The starting design is a nanobody of 116 residues, modeled against a NuiA-like nuclease inhibitor from Adhaeribacter. Structures and outcomes here are all computed, so every verdict on binding is a prediction, not a measurement.

Target: MAEVNAPAVDIFMKNLQERCEGLFYLSESEYPLEPIILEVSDTAAVTNADVLKLAGQPEDAPVEVVDLPYFLRNQTADVPDPDEFIQTMVQRFRDLQAFLLAQLQEVKVYRIGRREIQVYALGKLNQSQLAGFKTTSVET

Starting binder: EVQLVESGGGLVQAGGSLRLSCAASGSISGIAIMGWYRQAPGKQRVVVASILNRGRTRYSNSVKGRFTISRDNAKNTVYLQMNSLKPEDTAVYYCWLLDVEAQGYWGQGTQVTVSS

Modelled complex:
């Protein structure tokens, strides 16, 4: 049984790459958003441990899970009288958020570790793939 | 709670320089954006310069090349070096910041007056 439509996945990932291009997550540092896709046996059964393993993180790394709007709240916030760069950055994050929530199911943001937090924003693309983006948030 | 304290304003002759400082104090979770804004009499408050975390800067066209924004992350302080001041730079200057929790904060403002 075919669980994945490769042309539809390729189109989704190309669109995601274009939306992430040149974006950075603004924390105590600035790290790029990198589009990702992860293979799993069943997206309905994914655990935090599965995400840690796929991310190459220690099994005992601390994990906090938040929703996407909460994670992006400081990227999508209003800035008074923004210049063109800031206005574009905020709008692009708003558009990316809307895209992910519309195209993926059950989007979760996995925040892994402390200080240099490895971030995996992932939703269900189909029964065997999670997709979204990764970045790093520095929080000291 | 977060408090912003501006300093460095005053009266200066055209062509002169001033350096504004804005120190952030209180429970700050991290700073995403800091900026300087100004409000001339009878006008709206507008952005002058902003600095993102790790030092990326932006300037309004009216001050580009004359003003320099910088920050000292260890002190949670932002600076505005204002050179070649003109009478049109006369305004109340406000510090603003956005933290990583999406909370925005304004300072009380400092008066800059540039005499001809």
């Amino acid at each position: 049984m075919a669980e994945v439509n490769a042309p539809a996945v390729d189109i989704f990932m190309k669109n995601l790459q274009e939306r992430c291009e040149g974006l950075f997550y603004l924390s105590e540092s600035e790290y790029p958003l990198e589009p990702i896709i992860l293979e799993v046996s069943d997206t309905a059964a994914v655990t935090n441990a599965d995400v840690l393993k796929l991310a190459g993180q220690p099994e005992d790394a601390p994990v906090e899970v938040v929703d996407l709007p909460y994670f992006l709240r400081n990227q999508t916030a209003d800035v008074p009288d923004p210049d063109e760069f800031i206005q574009t950055m905020v709008q692009r994050f708003r558009d990316l958020q809307a895209f992910l929530l519309a195209q993926l199911q059950e989007v979760k943001v996995y925040r892994i570790g402390r200080r240099e937090i490895q971030v995996y924003a992932l939703g269900k693309l189909n029964q065997s793939q999670l997709a979204g983006f990764k970045t790093t948030s520095v929080e000291t | 709670e977060v408090q912003l304290v501006e300093s460095g304003g005053g009266l200066v002759q055209a062509g002169g320089s001033l350096r504004l400082s804005c120190a952030a104090s209180g429970s700050i979770s991290g700073i995403a954006i800091m900026g300087w804004y100004r409000q001339a009499p009878g006008k709206q408050r507008v952005v002058v310069a902003s600095i993102l975390n790790r030092g990326r800067t932006r300037y309004s066209n009216s001050v580009k090349g004359r003003f320099t924004i910088s920050r000292d992350n260890a002190k949670n302080t932002v600076y505005l070096q204002m050179n070649s001041l003109k009478p049109e730079d006369t305004a109340v200057y406000y510090c603003w910041l956005l933290d990583v929790e999406a909370q925005g904060y304004w300072g009380q403002g400092t008066q800059v007056t540039v005499s001809s």

Numbering is sequential along each chain, with no antibody scheme. The binder's CDR1 and CDR2 meet the target's Leu26–Glu30 stretch, CDR3 lies against target Arg73, Asn74 and Ala77, and the framework covers target Pro80 and Asp81. Each mutant is compared with the parent, the best design so far.

## Position 102

Q: Were the binder to carry A102N, how would it fare?

A: Likely far worse than the parent. Ala102 in CDR3 packs against target Arg73 and Asn74, and the mutant finds no reliable pose. A larger, polar amide may not fit there.

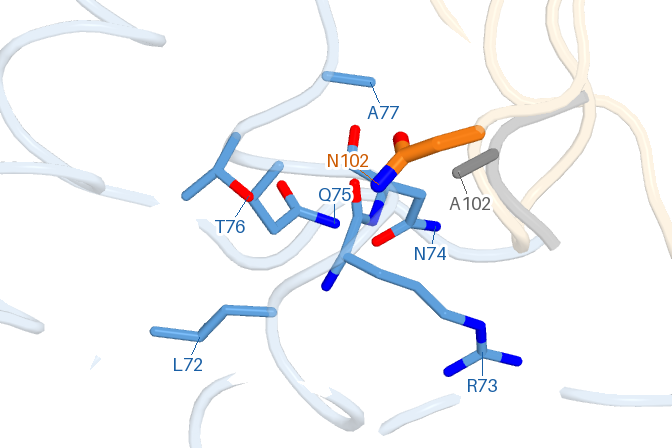
A102N (old side chain gray, new orange) is overlaid on the parent's pose near target Arg73 and Asn74 (blue). These views use one predicted model apiece and draw its polar contacts as dashes; only those that persist from model to model count as bonds in the text.

## Positions 31 and 98

Q: With I31L and L98I, would binding strengthen?

A: No, it is predicted to weaken. Ile31 only grazes target Ser27, while Leu98 rests on target Ala77. Both swaps keep hydrophobicity but move a branch, so shape may matter, though the uncertain pose implicates neither in particular.

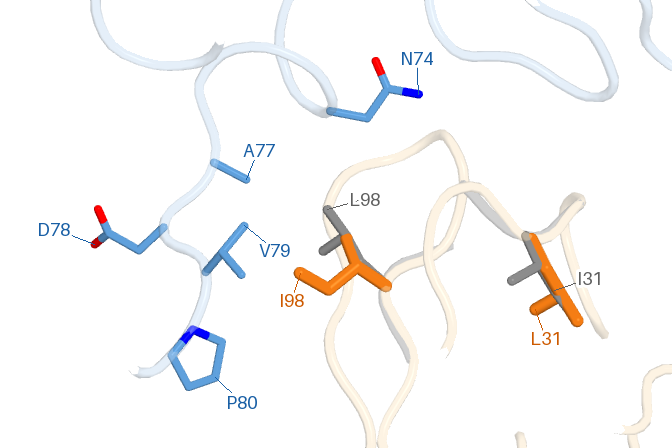
L98I and I31L are overlaid on the parent's pose, with target Asn74 and Ala77–Pro80.

## Positions 52 and 53

Q: What would you expect from L52A with N53D?

A: Expect much weaker binding, with no dependable pose. Leu52 covers target Leu26, and Asn53 hydrogen-bonds to the backbone of target Ser27 and Glu28. Alanine removes nonpolar bulk, while aspartate brings negative charge to an acidic loop; either could hurt.

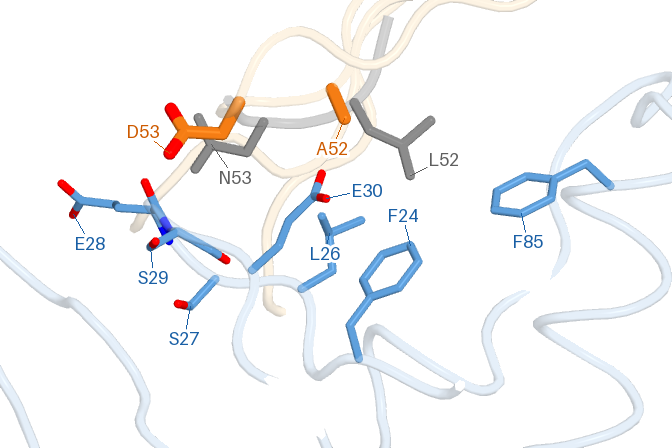
L52A and N53D are overlaid on the parent's pose near target Leu26–Glu30.

## Positions 52 and 102

Q: How would L52K with A102N fare?

A: Likely far worse, and no convincing pose emerges. Lysine puts a charge where Leu52 meets target Leu26, but A102N is already very costly alone, so lysine's effect cannot be read.

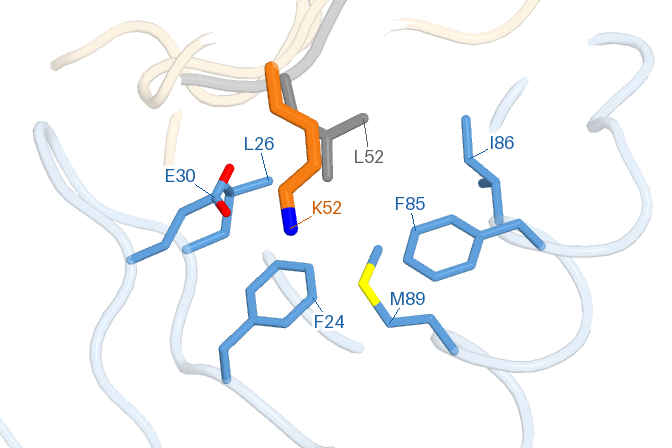
L52K is overlaid on the parent's pose near target Leu26 and Phe85.

## Position 52

Q: Would L52S alone strengthen binding?

A: No, it is predicted to weaken sharply. The model cannot place this mutant with confidence. Small, polar serine presumably cannot replace leucine's hydrophobic contact with target Leu26.

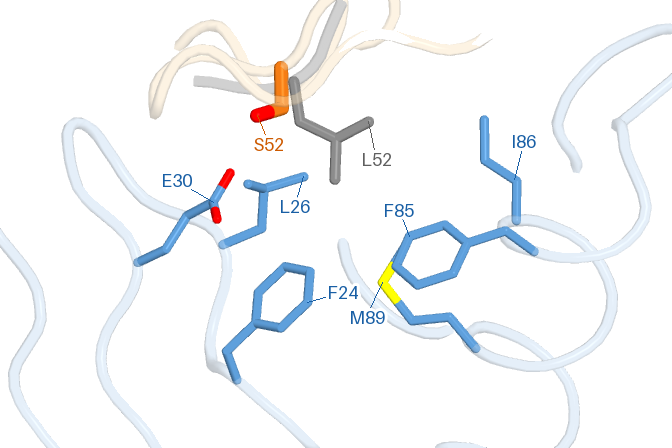
L52S is overlaid on the parent's pose near target Leu26 and Phe85.

## Positions 53 and 58

Q: What should we expect from N53S with R58E?

A: Expect much stronger binding; this becomes the parent. Ser53 hydrogen-bonds to the backbone of target Ser27 and Ser29, and the backbones of binder residues 53 and 54 now bond to target Glu30. Binder Ser50 gains a bond to target Asp83, although binder Glu101 loses its salt bridge to target Arg73.

Glu58 keeps arginine's packing on target Asp83 and Phe85 but brings like charges together. Serine may let CDR2 settle closer, though the mutations are not tested apart.

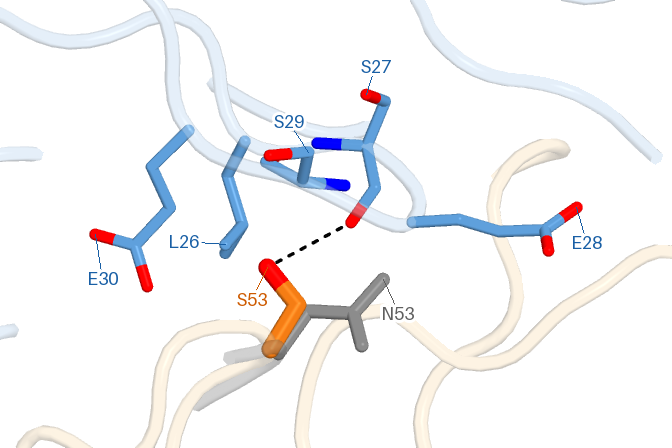
N53S is shown with target Leu26–Glu30.

## Positions 100 and 101

Q: Were this parent to carry V100F and E101V, how would it fare?

A: Likely worse. Phe100 extends valine's packing from target Ser27 to Glu28 but loses its backbone bond to target Asn74. Val101, replacing a glutamate that hardly touched the target, makes such a bond instead. Binder Ser53 loses contact with target Glu28 and its bond to Ser29, so the ring may crowd CDR2.

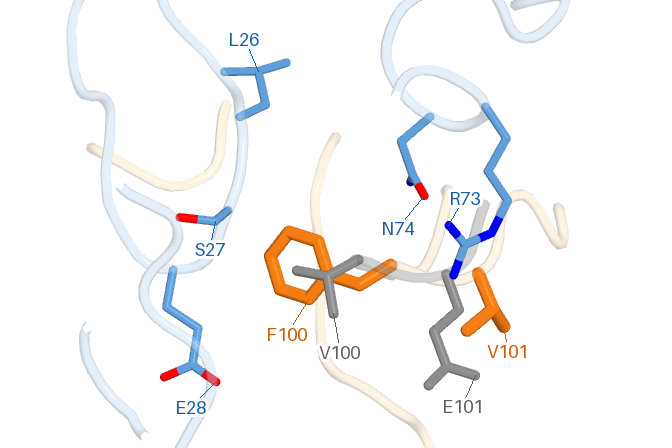
V100F and E101V are shown with target Ser27, Glu28, Arg73 and Asn74.

## Positions 31 and 54

Q: Would I31N with R54D strengthen binding?

A: No, a steep drop is predicted, without a trustworthy pose. Ile31 is peripheral, whereas Arg54 packs on target Ser29 and Glu30 and hydrogen-bonds to the latter. Aspartate could be repelled there, but Asn31 may share the blame.

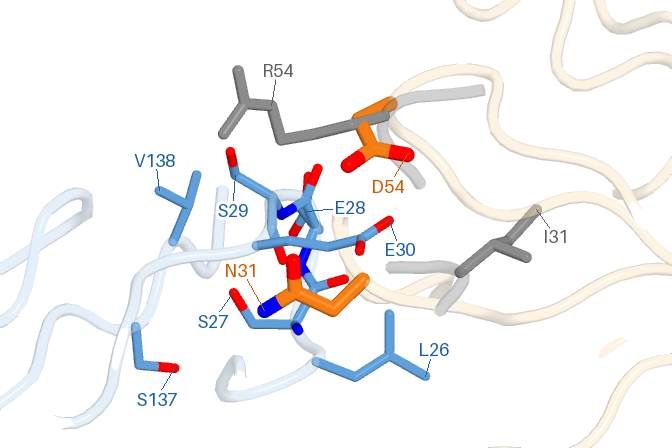
R54D and I31N are overlaid on the parent's pose near target Leu26–Glu30.

## Positions 52 and 53 again

Q: What would you expect from L52F with S53V?

A: Expect much weaker binding. Phe52 still touches target Leu26, but Val53 makes none of serine's hydrogen bonds. The pose shifts, and binder Tyr37 and Val47 trade their bonds to target Pro80 and Asp81 for contact with Asp83. Added bulk may displace the binder.

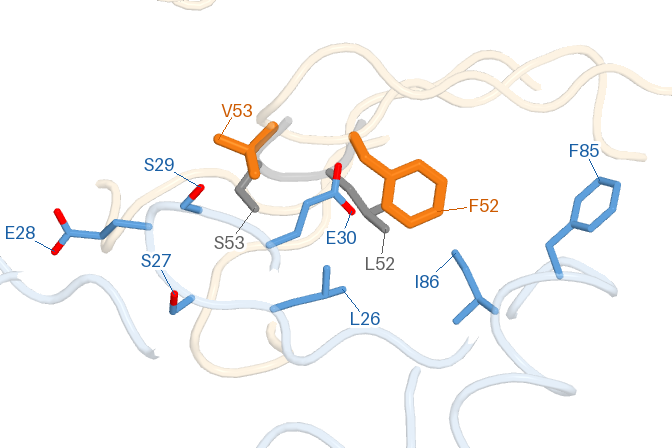
S53V and L52F are shown with target Leu26–Glu30, Phe85 and Ile86.

## Position 53

Q: How would S53H fare?

A: Likely far worse, with no settled pose. Histidine can form hydrogen bonds, but its ring is probably too large for serine's place against target Ser27–Glu30.

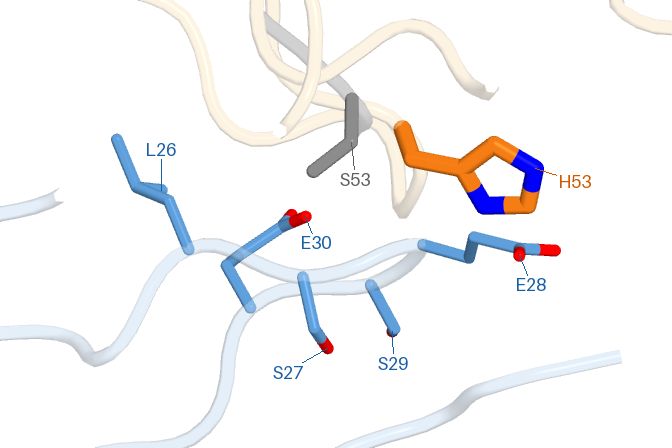
S53H is overlaid with target Leu26–Glu30.

## Positions 50 and 54

Q: Would S50R with R54H strengthen binding?

A: No, predicted binding stays about the same, and the parent is kept. Arg50 exchanges serine's bond to target Asp83 for bonds to the backbone of Pro80 and Asp81, and packs on Val79 and Ile86. His54 packs on target Glu28–Glu30 without arginine's hydrogen bonds. Binder Ala32, Ile33 and Leu52 all leave target Leu26, so gains and losses may cancel.

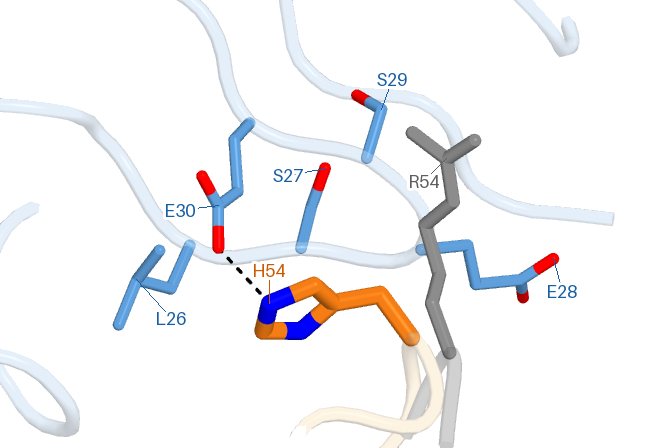
R54H is shown with target Leu26–Glu30, the old binder overlaid on the new pose.

## Position 32

Q: What should we expect from A32I?

A: Expect much stronger binding; this is the new parent. In CDR1, alanine touches only target Leu26, whereas isoleucine also reaches Ser27 and Asn74. It probably fills space between these two parts of the target. Binder Ile33 lets go of Leu26, while binder Leu52 trades target Glu30 for Phe85.

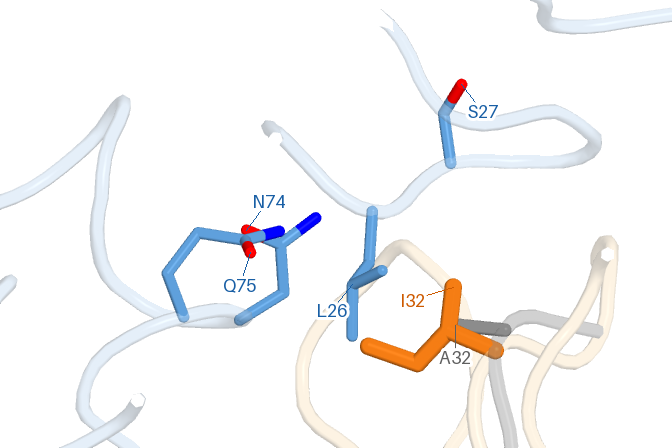
A32I is shown with target Leu26, Ser27, Asn74 and Gln75.

## Positions 50 and 57

Q: Were the binder to carry S50Y and T57A, how would it fare?

A: Likely better, and both are carried forward. Tyr50 keeps the hydrogen bond to target Asp83 and adds ring packing on Asp83 and Ile86, while binder Glu58 stops packing on target Asp83 and Phe85. Position 57 has no lasting contact before or after, which suggests, without proving, that tyrosine supplies the gain.

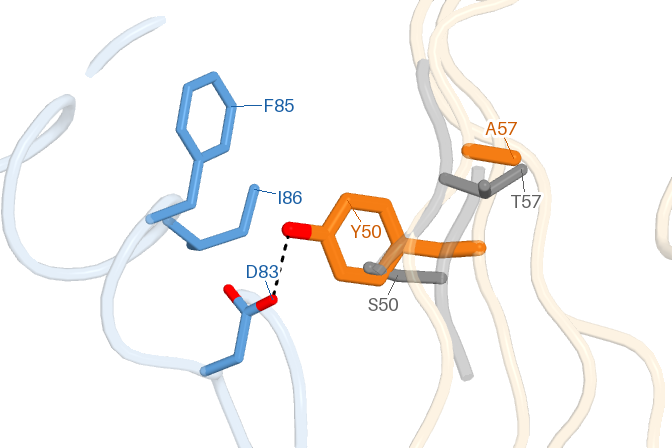
S50Y and T57A are shown with target Asp83, Phe85 and Ile86.

## Positions 50 and 52

Q: Would Y50S with L52F strengthen binding?

A: No, it is predicted to weaken. Ser50 merely brushes target Asp83 and Ile86, without the hydrogen bond. Phe52 adds target Ile86 to leucine's contacts with Leu26 and Phe85, and Glu58 regains its packing, but apparently these do not compensate.

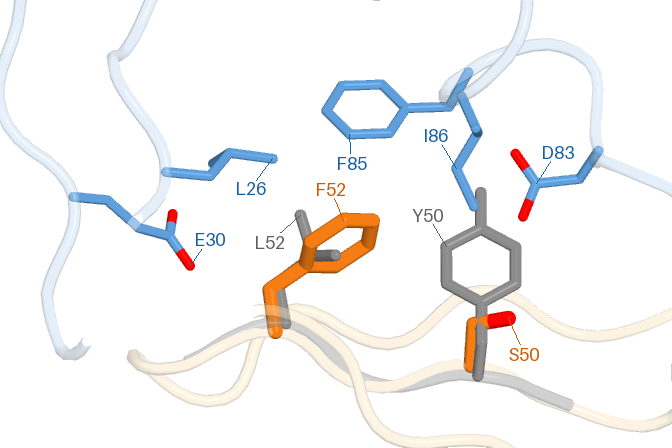
L52F and Y50S are shown with target Leu26, Asp83, Phe85 and Ile86.

## Positions 53 and 56

Q: What would you expect from S53A with R56L?

A: Expect roughly unchanged binding, so the parent stays. Ala53 loses serine's side-chain hydrogen bonds but keeps its packing on target Glu28 and backbone bond to Glu30. Leu56 loses arginine's contact with target Phe85. Small size may matter more at 53 than the hydroxyl.

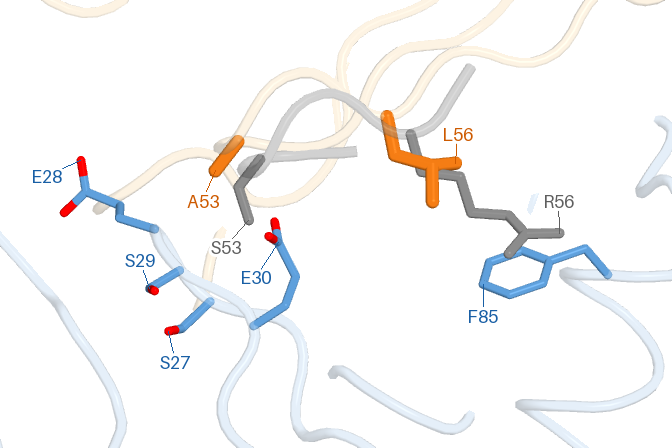
S53A and R56L are shown with target Ser27–Glu30 and Phe85.

## What the target wants

The best design carries A32I, S50Y, N53S, T57A and R58E. It has a confidently modeled interface and is predicted to bind far better than the start.

Final binder: EVQLVESGGGLVQAGGSLRLSCAASGSISGIIIMGWYRQAPGKQRVVVAYILSRGRAEYSNSVKGRFTISRDNAKNTVYLQMNSLKPEDTAVYYCWLLDVEAQGYWGQGTQVTVSS

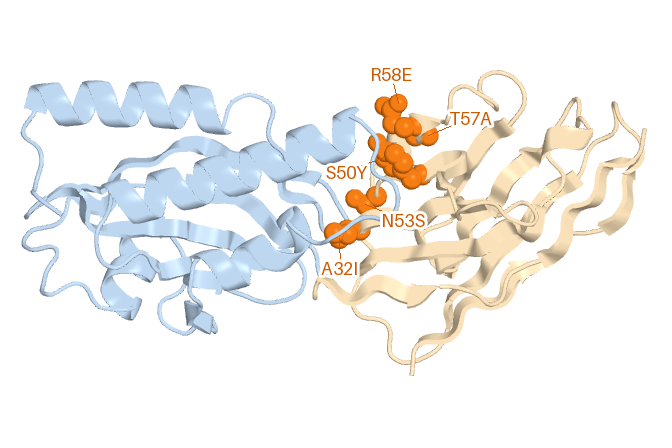
The final complex shows the target in pale blue, the binder in pale orange and the changed side chains as orange spheres.

The predictions favor hydrophobic cover of target Leu26 by binder Ile32 and Leu52, a small residue at 53 against target Ser27–Glu30, and tyrosine at 50 for target Asp83 and Ile86. Binder Tyr37, Val47, Trp96 and Trp106 hold target Val79–Asp81, though they were never varied.

The predictions disfavor serine at 52, histidine at 53 and asparagine at 102. On weaker evidence from paired mutations, they also argue against aspartate facing target Glu28 and Glu30, valine at 53, and phenylalanine at 52 or 100.